Interviewer: The target is a phage tail protein from Aeromonadaceae.

Target sequence: MNVTLNSVLLPDDLVWRDEFEWAPVEQVVTPTLSGALLVEETAKPEGRPLTLSGHCSRAKVQELKVLEAQVARLMTLTLLDGVARTVMWRRPGVVAMPLIEMADPEGGDPYALTLNLTEVTP

Starting minibinder: SRREEAARIAREVEERGRDPEEVARLVKEAADEALERFEAALGPEDTEENRDLIAQARFMRRVLLEQAAEQKGGPSARLLRRLEGFLELTLQ

The two are predicted to dock like this:
Amino acid sequence: MNVTLNSVLLPDDLVWRDEFEWAPVEQVVTPTLSGALLVEETAKPEGRPLTLSGHCSRAKVQELKVLEAQVARLMTLTLLDGVARTVMWRRPGVVAMPLIEMADPEGGDPYALTLNLTEVTP
Amino acid sequence: SRREEAARIAREVEERGRDPEEVARLVKEAADEALERFEAALGPEDTEENRDLIAQARFMRRVLLEQAAEQKGGPSARLLRRLEGFLELTLQ
């Protein structure tokens, strides 16, 4: 099973940092003069964040930056759970920094990677 | 200092690494020792921060070993800088 964003192969050890930080139901609570609460709830149809972090080569960062440059692109993210999700970037979508700083970096050099995505309804 | 120790180890690899097999061996020995010390210096607590630091160090080690395996003779200046950089980040 491969972890992919469209046709781009991703590291299979990315960590979904905010997997459980999203609430699928929005709640608005209005206090009343009696001290009772008016509670209103609605389902959220989309917008679940996926902040994925890990490590990759410089070449992989460059490949992802090409994908990031596309405007309003819907993409398919497949994680190790085998679930294909329709996503868009939360910009800046590809955040990377070198782990070992070199004046003359090469494609194999190690980078820290963060991908900022949101799940959308296709 | 850790910078001074990293430079000393890199110089040892430069001086002793006469062919690709010796370079790969010396780099692996230095990287493995540094990683072991790094992991031991982290507390015993299984935290997200510690897991991330270990994953980062292991990834850097893997890349360094791949680059060492690509050497055609003695260690290149680029490989030595990468080794030194790795050691500066992992030595305590």

Designer: Nothing here is measured in a lab; the structures and the effect of every change are computer predictions.

Interviewer: The first round puts Phe59Ile and Arg81Glu into the binder. What happens?

Designer: A large predicted loss, and the model cannot place the binder reliably. Phe59, on helix 3, originally rests against the target's His55, Cys56 and Pro110, while Arg81, on helix 4, forms a salt bridge with the target's Asp104. Isoleucine may cover less surface, and glutamate could repel Asp104.

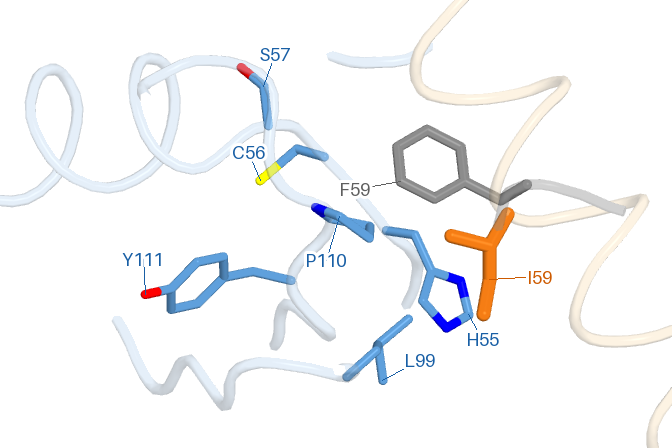
Phe59Ile near target His55, Cys56 and Pro110, with the old side chain gray, the new one orange and target residues blue. Dashes in these pictures mark polar contacts in a single prediction; the description keeps to bonds found in a majority of the models.

Interviewer: What about Phe59Trp with Leu89Asp?

Designer: The pair is predicted to bind far worse, again with no dependable pose. Tryptophan may be too bulky for phenylalanine's site. Leu89, on helix 4, only grazes the target's Leu99 and Ile100, but aspartate would bring a charge to that greasy patch. The starting design remains the running best.

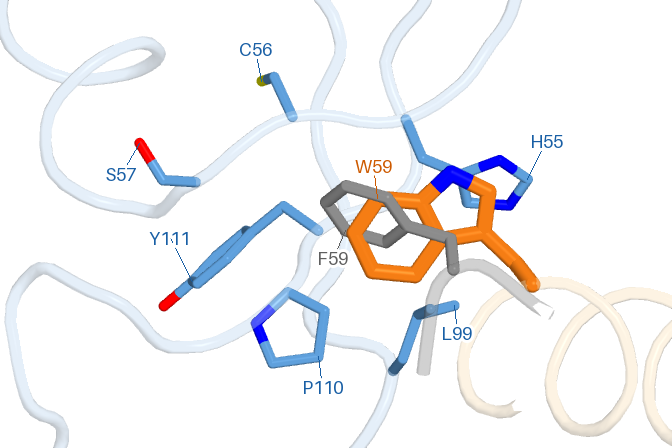
Phe59Trp beside target His55, Cys56 and Pro110.

Interviewer: And Glu45Asp, in a binder loop, with Arg61His on helix 3?

Designer: Predicted affinity is higher, so both replacements enter the running best. Neither position holds a steady contact with the target before or after, so the contacts don't explain the gain.

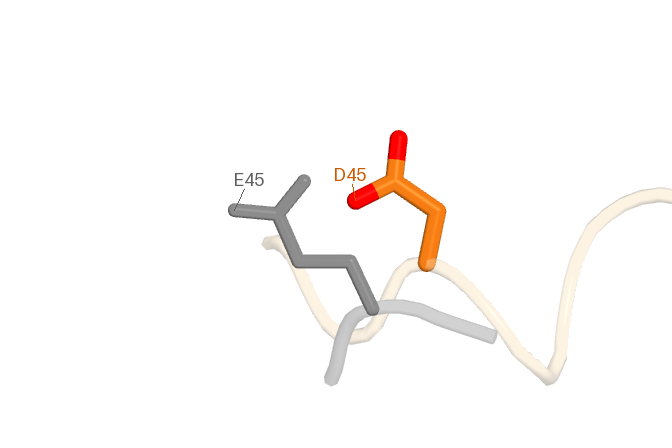
Glu45Asp, with no target residue close enough to be drawn.

Interviewer: How do Gln56Asn and Arg78Asn fare on that background?

Designer: They are expected to reduce affinity. On helix 3, Asn56 trades packing against the target's His55 for a hydrogen bond to it. On helix 4, Arg78 forms salt bridges with the target's Asp104 and Glu106 and bonds to the Asp104 backbone, whereas Asn78 merely leans on Glu106. A short, neutral side chain probably serves this acidic loop less well, though either replacement could contribute.

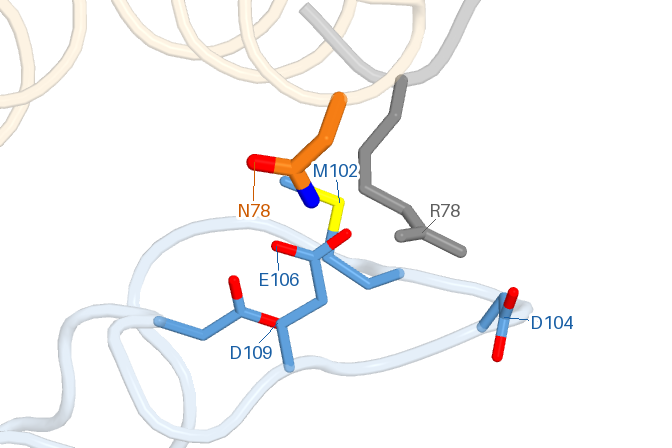
Arg78Asn with target Met102, Asp104, Glu106 and Asp109.

Interviewer: Next come Asp19Ser and Gln67Arg.

Designer: That variant is a much poorer predicted binder. Position 19, in a binder loop, has no stable target contact either way. Gln67, on helix 3, hydrogen-bonds to the target's Asp109. Arginine might seem a natural partner for that acid, yet it only brushes the neighboring Gly108. These contacts leave the size of the loss unexplained.

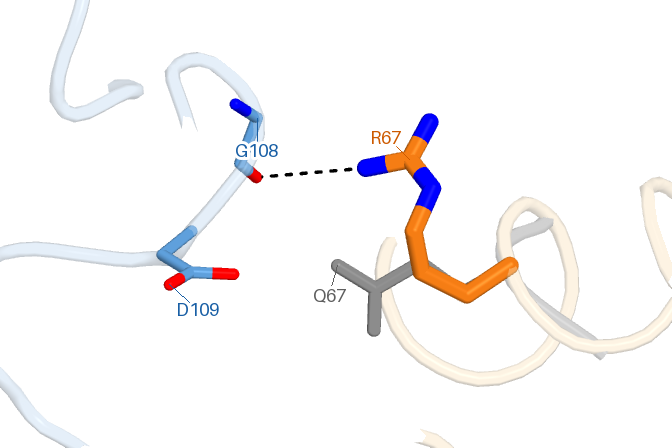
Gln67Arg near target Gly108 and Asp109.

Interviewer: What do Phe86Leu and Leu89Lys do on helix 4?

Designer: Predicted affinity is far lower, and the binder's placement becomes uncertain. Phe86 makes light contact with the target's Ile100, and Leu89 with the target's Leu99. A charge at 89 may be unwelcome there, or the two replacements may disturb the binder's own packing.

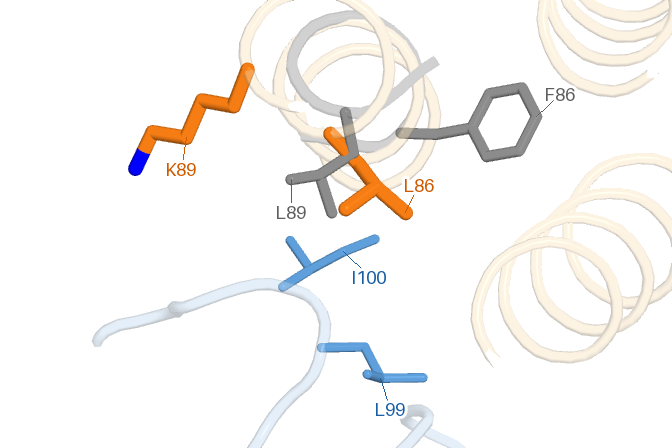
Leu89Lys and Phe86Leu, laid onto the earlier design's pose, near target Leu99 and Ile100.

Interviewer: Suppose the binder takes Glu48Lys and Leu89Ile.

Designer: Predicted affinity is about the same, and the running best stands. Glu48, on helix 3, has a salt bridge with the target's Arg17. Lysine lies against that arginine, bringing like charges together, which suggests the bridge is dispensable. Ile89 stays hydrophobic and skims the target's Leu99 and Ile100.

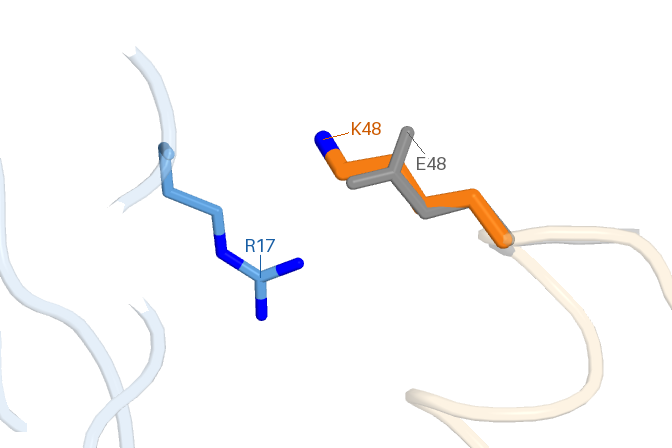
Glu48Lys beside target Arg17.

Interviewer: And Phe59Tyr together with Leu89Arg?

Designer: A large predicted loss. Tyr59 keeps the ring's packing and adds hydrogen bonds to the backbone of the target's Cys56 and Ser57. Arg89 packs against the target's Leu99 and bonds to its backbone, while the binder's Gln56 loses its packing on the target's His55. Burying polar groups costs them their bonds to water, and the new bonds may not repay that.

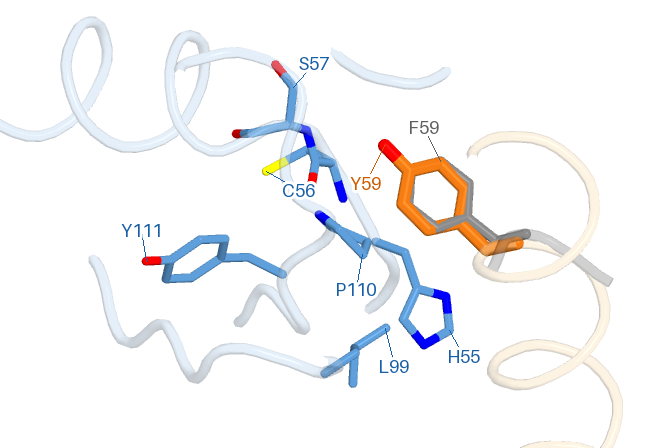
Phe59Tyr with target His55, Cys56, Ser57 and Pro110.

Interviewer: What follows from Phe59Thr and Gly85Asp?

Designer: The design is predicted to bind much worse, and no trustworthy pose emerges. Threonine is probably too small to replace the ring against the target's His55, Cys56 and Pro110. Gly85, on helix 4, just reaches the target's Ile100, where aspartate would add both bulk and charge.

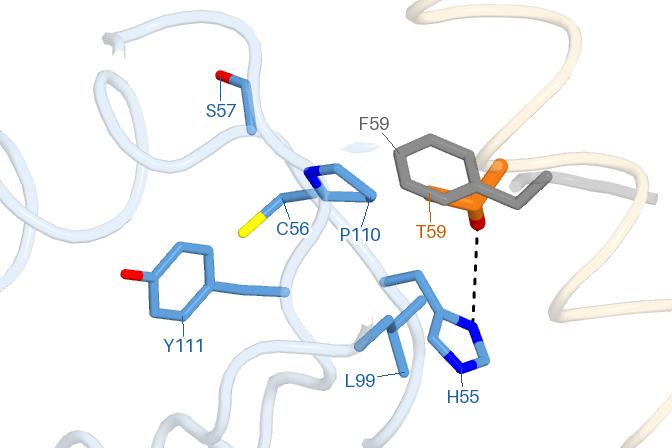
Phe59Thr near target His55, Cys56 and Pro110.

Interviewer: How about Met60Arg with Arg81Lys?

Designer: They are expected to reduce affinity sharply. Met60, on helix 3, covers the target's Leu99 and Ile100. Arginine packs on Leu99 and bonds to its backbone but gives up Ile100, plausibly a poor trade on a nonpolar surface. In the running best, Arg81 bonds to the backbone of the target's Glu101; lysine packs on the target's Met102 instead.

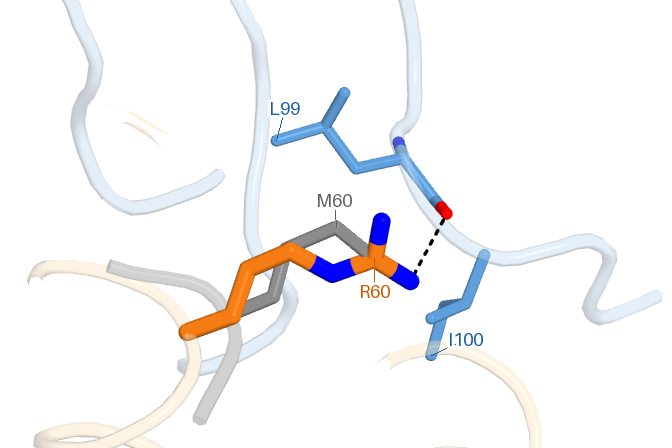
Met60Arg beside target Leu99 and Ile100.

Interviewer: And if Arg81Lys comes with Gln56Arg?

Designer: Predicted affinity is lower. Arg56 lies against the target's His55 and Leu99, as glutamine does, while Lys81 again misses the backbone bond, settling on the target's Ile100 and Met102. The binder's Val63 also comes off the target's Pro110. The milder loss hints that Met60Arg adds harm in the previous round, but Arg81Lys is never seen alone.

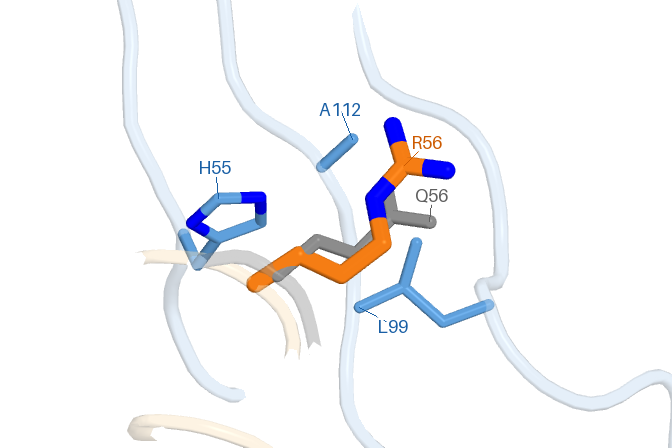
Gln56Arg with target His55, Leu99 and Ala112.

Interviewer: What is the effect of Asp52Glu and Phe86Leu?

Designer: The result is a poorer predicted binder. On helix 3, Glu52 preserves aspartate's salt bridge with the target's Arg17 and adds packing, while Leu86 loses the faint contact with the target's Ile100. The binder's Arg82, on helix 4, also lets go of the target's Met102 and Glu106. The longer acid or the missing ring may shift how the helices sit.

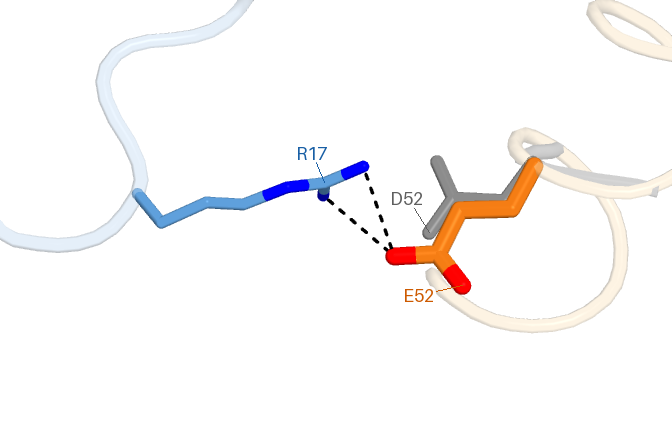
Asp52Glu beside target Arg17.

Interviewer: Then Glu48Gln with Arg81Asn?

Designer: A predicted loss. Gln48 gives up the salt bridge and only grazes the target's Val15 and Arg17. Asn81 loses the backbone bond and scarcely reaches the target's Ile100, Glu101 and Met102. Since position 48 tolerates even lysine, I suspect the shortened side chain at 81, though that is an inference.

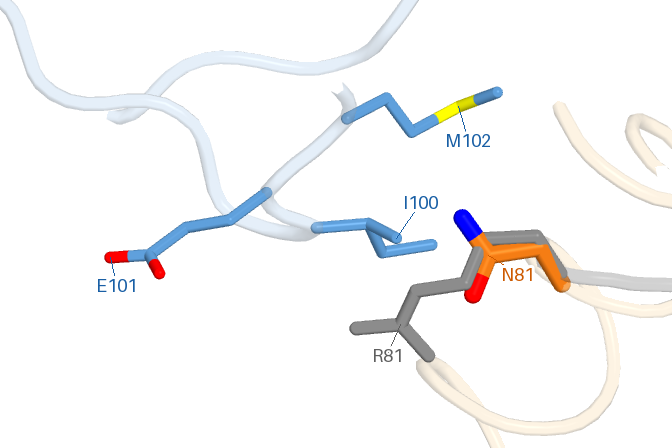
Arg81Asn near target Ile100, Glu101 and Met102.

Interviewer: Where do Asp52Met and Gln67Ala leave the design?

Designer: It is predicted to bind far worse. Met52 leaves the target's Arg17 for its Val15 and Ser53, and Ala67 cannot hydrogen-bond to the target's Asp109. Polar contacts thus disappear at two separate places along helix 3, and the nonpolar packing apparently doesn't compensate.

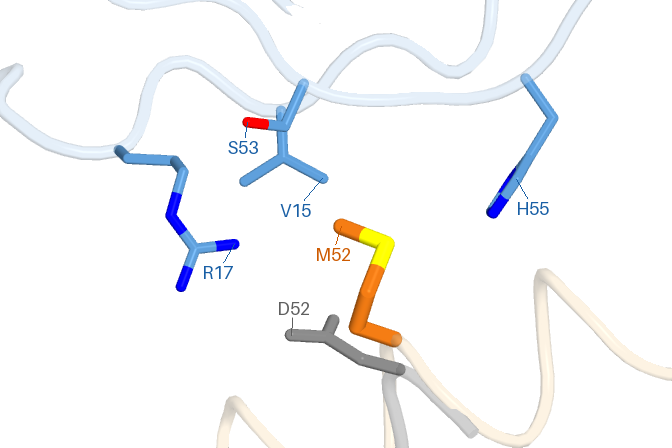
Asp52Met among target Val15, Arg17, Ser53 and His55.

Interviewer: What about Arg78Tyr plus Gly85Asp?

Designer: Predicted affinity is much lower, with no reliable docking position. Tyrosine lacks the charge that pairs Arg78 with the target's Asp104 and Glu106. But Gly85Asp, next to the target's Ile100, also appears in an earlier variant with no settled pose, so tyrosine cannot be singled out.

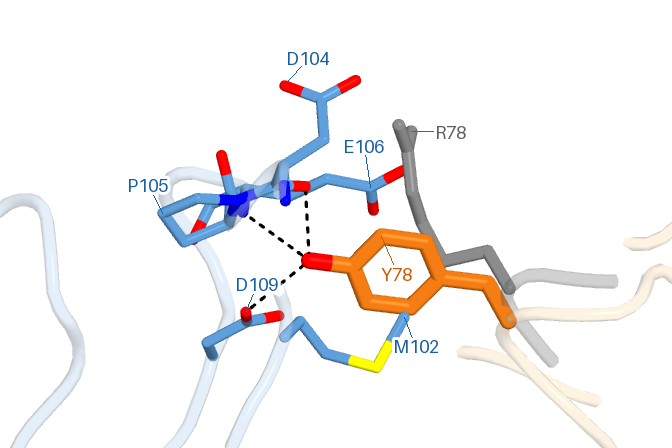
Arg78Tyr near target Met102, Asp104, Glu106 and Asp109.

Interviewer: And Asp52Gln with Arg78Lys?

Designer: Essentially no predicted change, so the running best is kept. Lys78 reproduces the salt bridges to the target's Asp104 and Glu106, along with the backbone bond, suggesting that a long, positive side chain is what counts. Gln52 packs on the target's Arg17 without a salt bridge, so an acid at 52 seems optional.

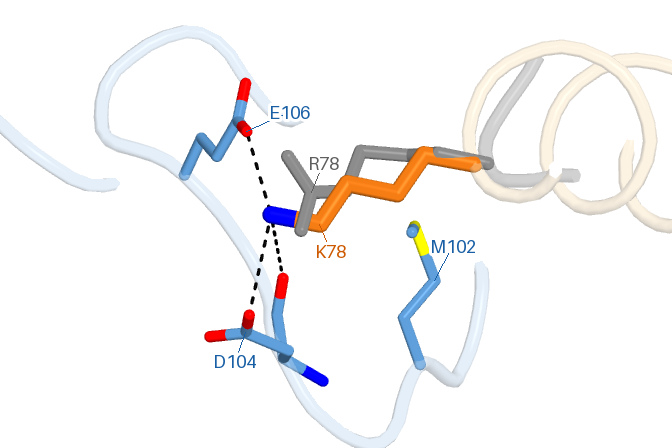
Arg78Lys with target Met102, Asp104 and Glu106.

Interviewer: How do Gln67Leu and Arg81Gln turn out?

Designer: This pair is expected to reduce affinity. Leu67 loses the hydrogen bond to the target's Asp109 and finds no steady substitute. Gln81 rests on the target's Met102 without bonding to the Glu101 backbone. Arginine's reach and hydrogen-bond donors may be hard to replace, although the two effects can't be separated.

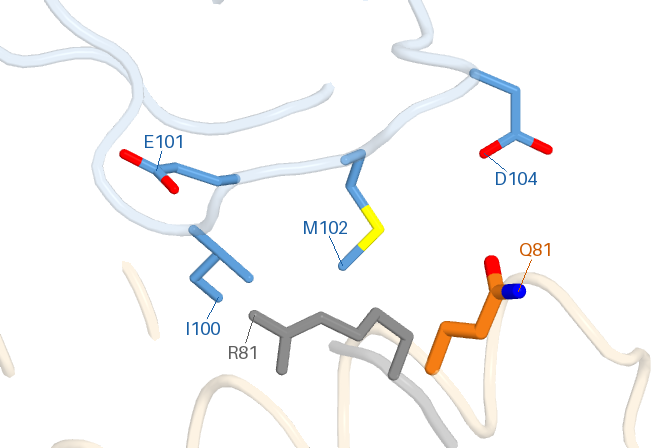
Arg81Gln near target Ile100, Glu101, Met102 and Asp104.

Interviewer: What happens with Glu48Gln and Val63Ser?

Designer: A predicted gain, and both join the running best. On helix 3, Ser63 keeps valine's contact with the target's Pro110 and adds a hydrogen bond to the backbone of the target's Gly108; a small hydroxyl plausibly suits that loop. Gln48 again only skims the target's Val15 and Arg17.

Elsewhere, the binder's Arg78 gains a salt bridge with the target's Asp109, and Arg82 gains packing on Pro110. The binder also loses Gln67's bond to Asp109 and Arg82's bridge to the target's Glu106, so neither looks essential. Serine is a tempting explanation, but it is never tried alone.

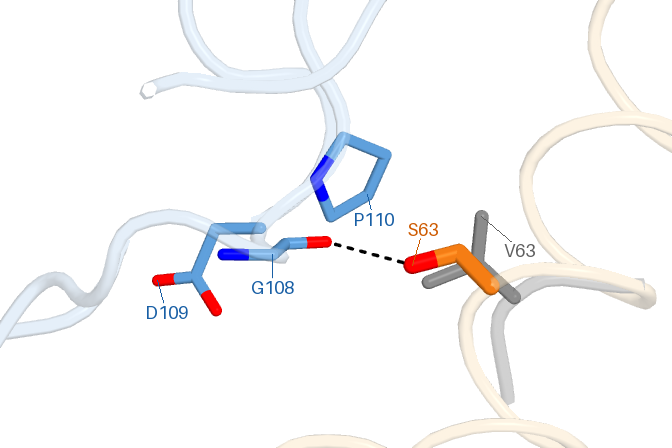
Val63Ser beside target Gly108, Asp109 and Pro110.

Interviewer: And Glu70Lys with Leu89Phe?

Designer: Predicted affinity barely moves, and neither is carried forward. Position 70, on helix 3, makes no lasting target contact with either charge. Phe89 loses leucine's light touch on the target's Leu99 and Ile100, suggesting that this contact contributes little.

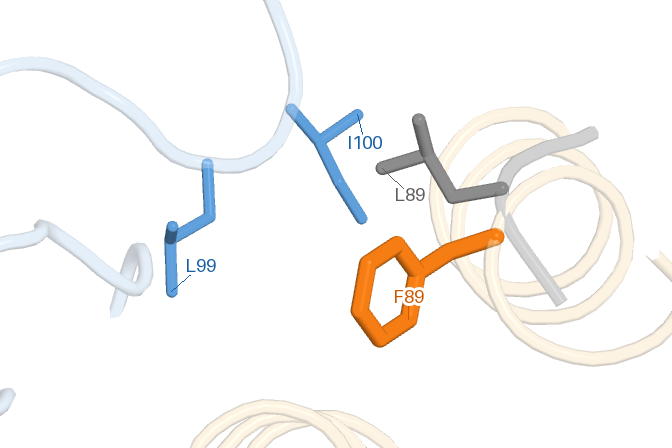
Leu89Phe near target Leu99 and Ile100.

Interviewer: Which design is best overall?

Designer: The one carrying Glu45Asp, Glu48Gln, Arg61His and Val63Ser. It is a far better predicted binder than the start, and its interface is modelled with confidence.

Final sequence: SRREEAARIAREVEERGRDPEEVARLVKEAADEALERFEAALGPDDTQENRDLIAQARFMHRSLLEQAAEQKGGPSARLLRRLEGFLELTLQ

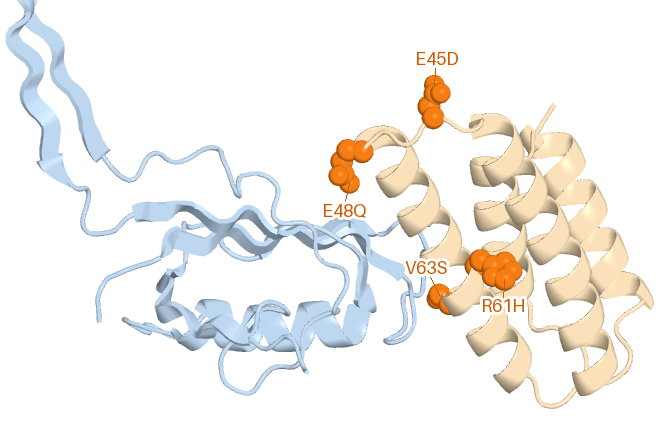
The final complex, with the target pale blue, the binder pale orange and the side chains that differ from the start as orange spheres.

Interviewer: So what does this target want from a binder?

Designer: The predictions favor a largely nonpolar center on helix 3: Phe59 against the target's His55, Cys56 and Pro110, Met60 over its Leu99 and Ile100, and Gln56 along its His55 and Leu99. Small, polar Ser63 reaches the target's Gly108 backbone. The binder's Asp52 pairs with the target's Arg17, though glutamine seems acceptable there, and position 48 needs no acid.

On helix 4, they favor long, positive side chains facing the target's acidic loop. Arg78 bridges to Asp104, Glu106 and Asp109, Arg81 to Asp104 and Arg82 to Asp109, and all three pack on the target's Met102. Lysine appears to serve at 78, whereas every variant without arginine at 81 is a poorer predicted binder.

Because replacements come in pairs, the cautions are inferences. The predictions argue against replacing Phe59, Phe86 or Gln67, removing the charge at 78, or putting charged side chains at 60, 85 or 89, beside the target's Leu99 and Ile100. They also give no reason to add hydrogen bonds for their own sake, since several variants gain them and are still predicted to bind worse.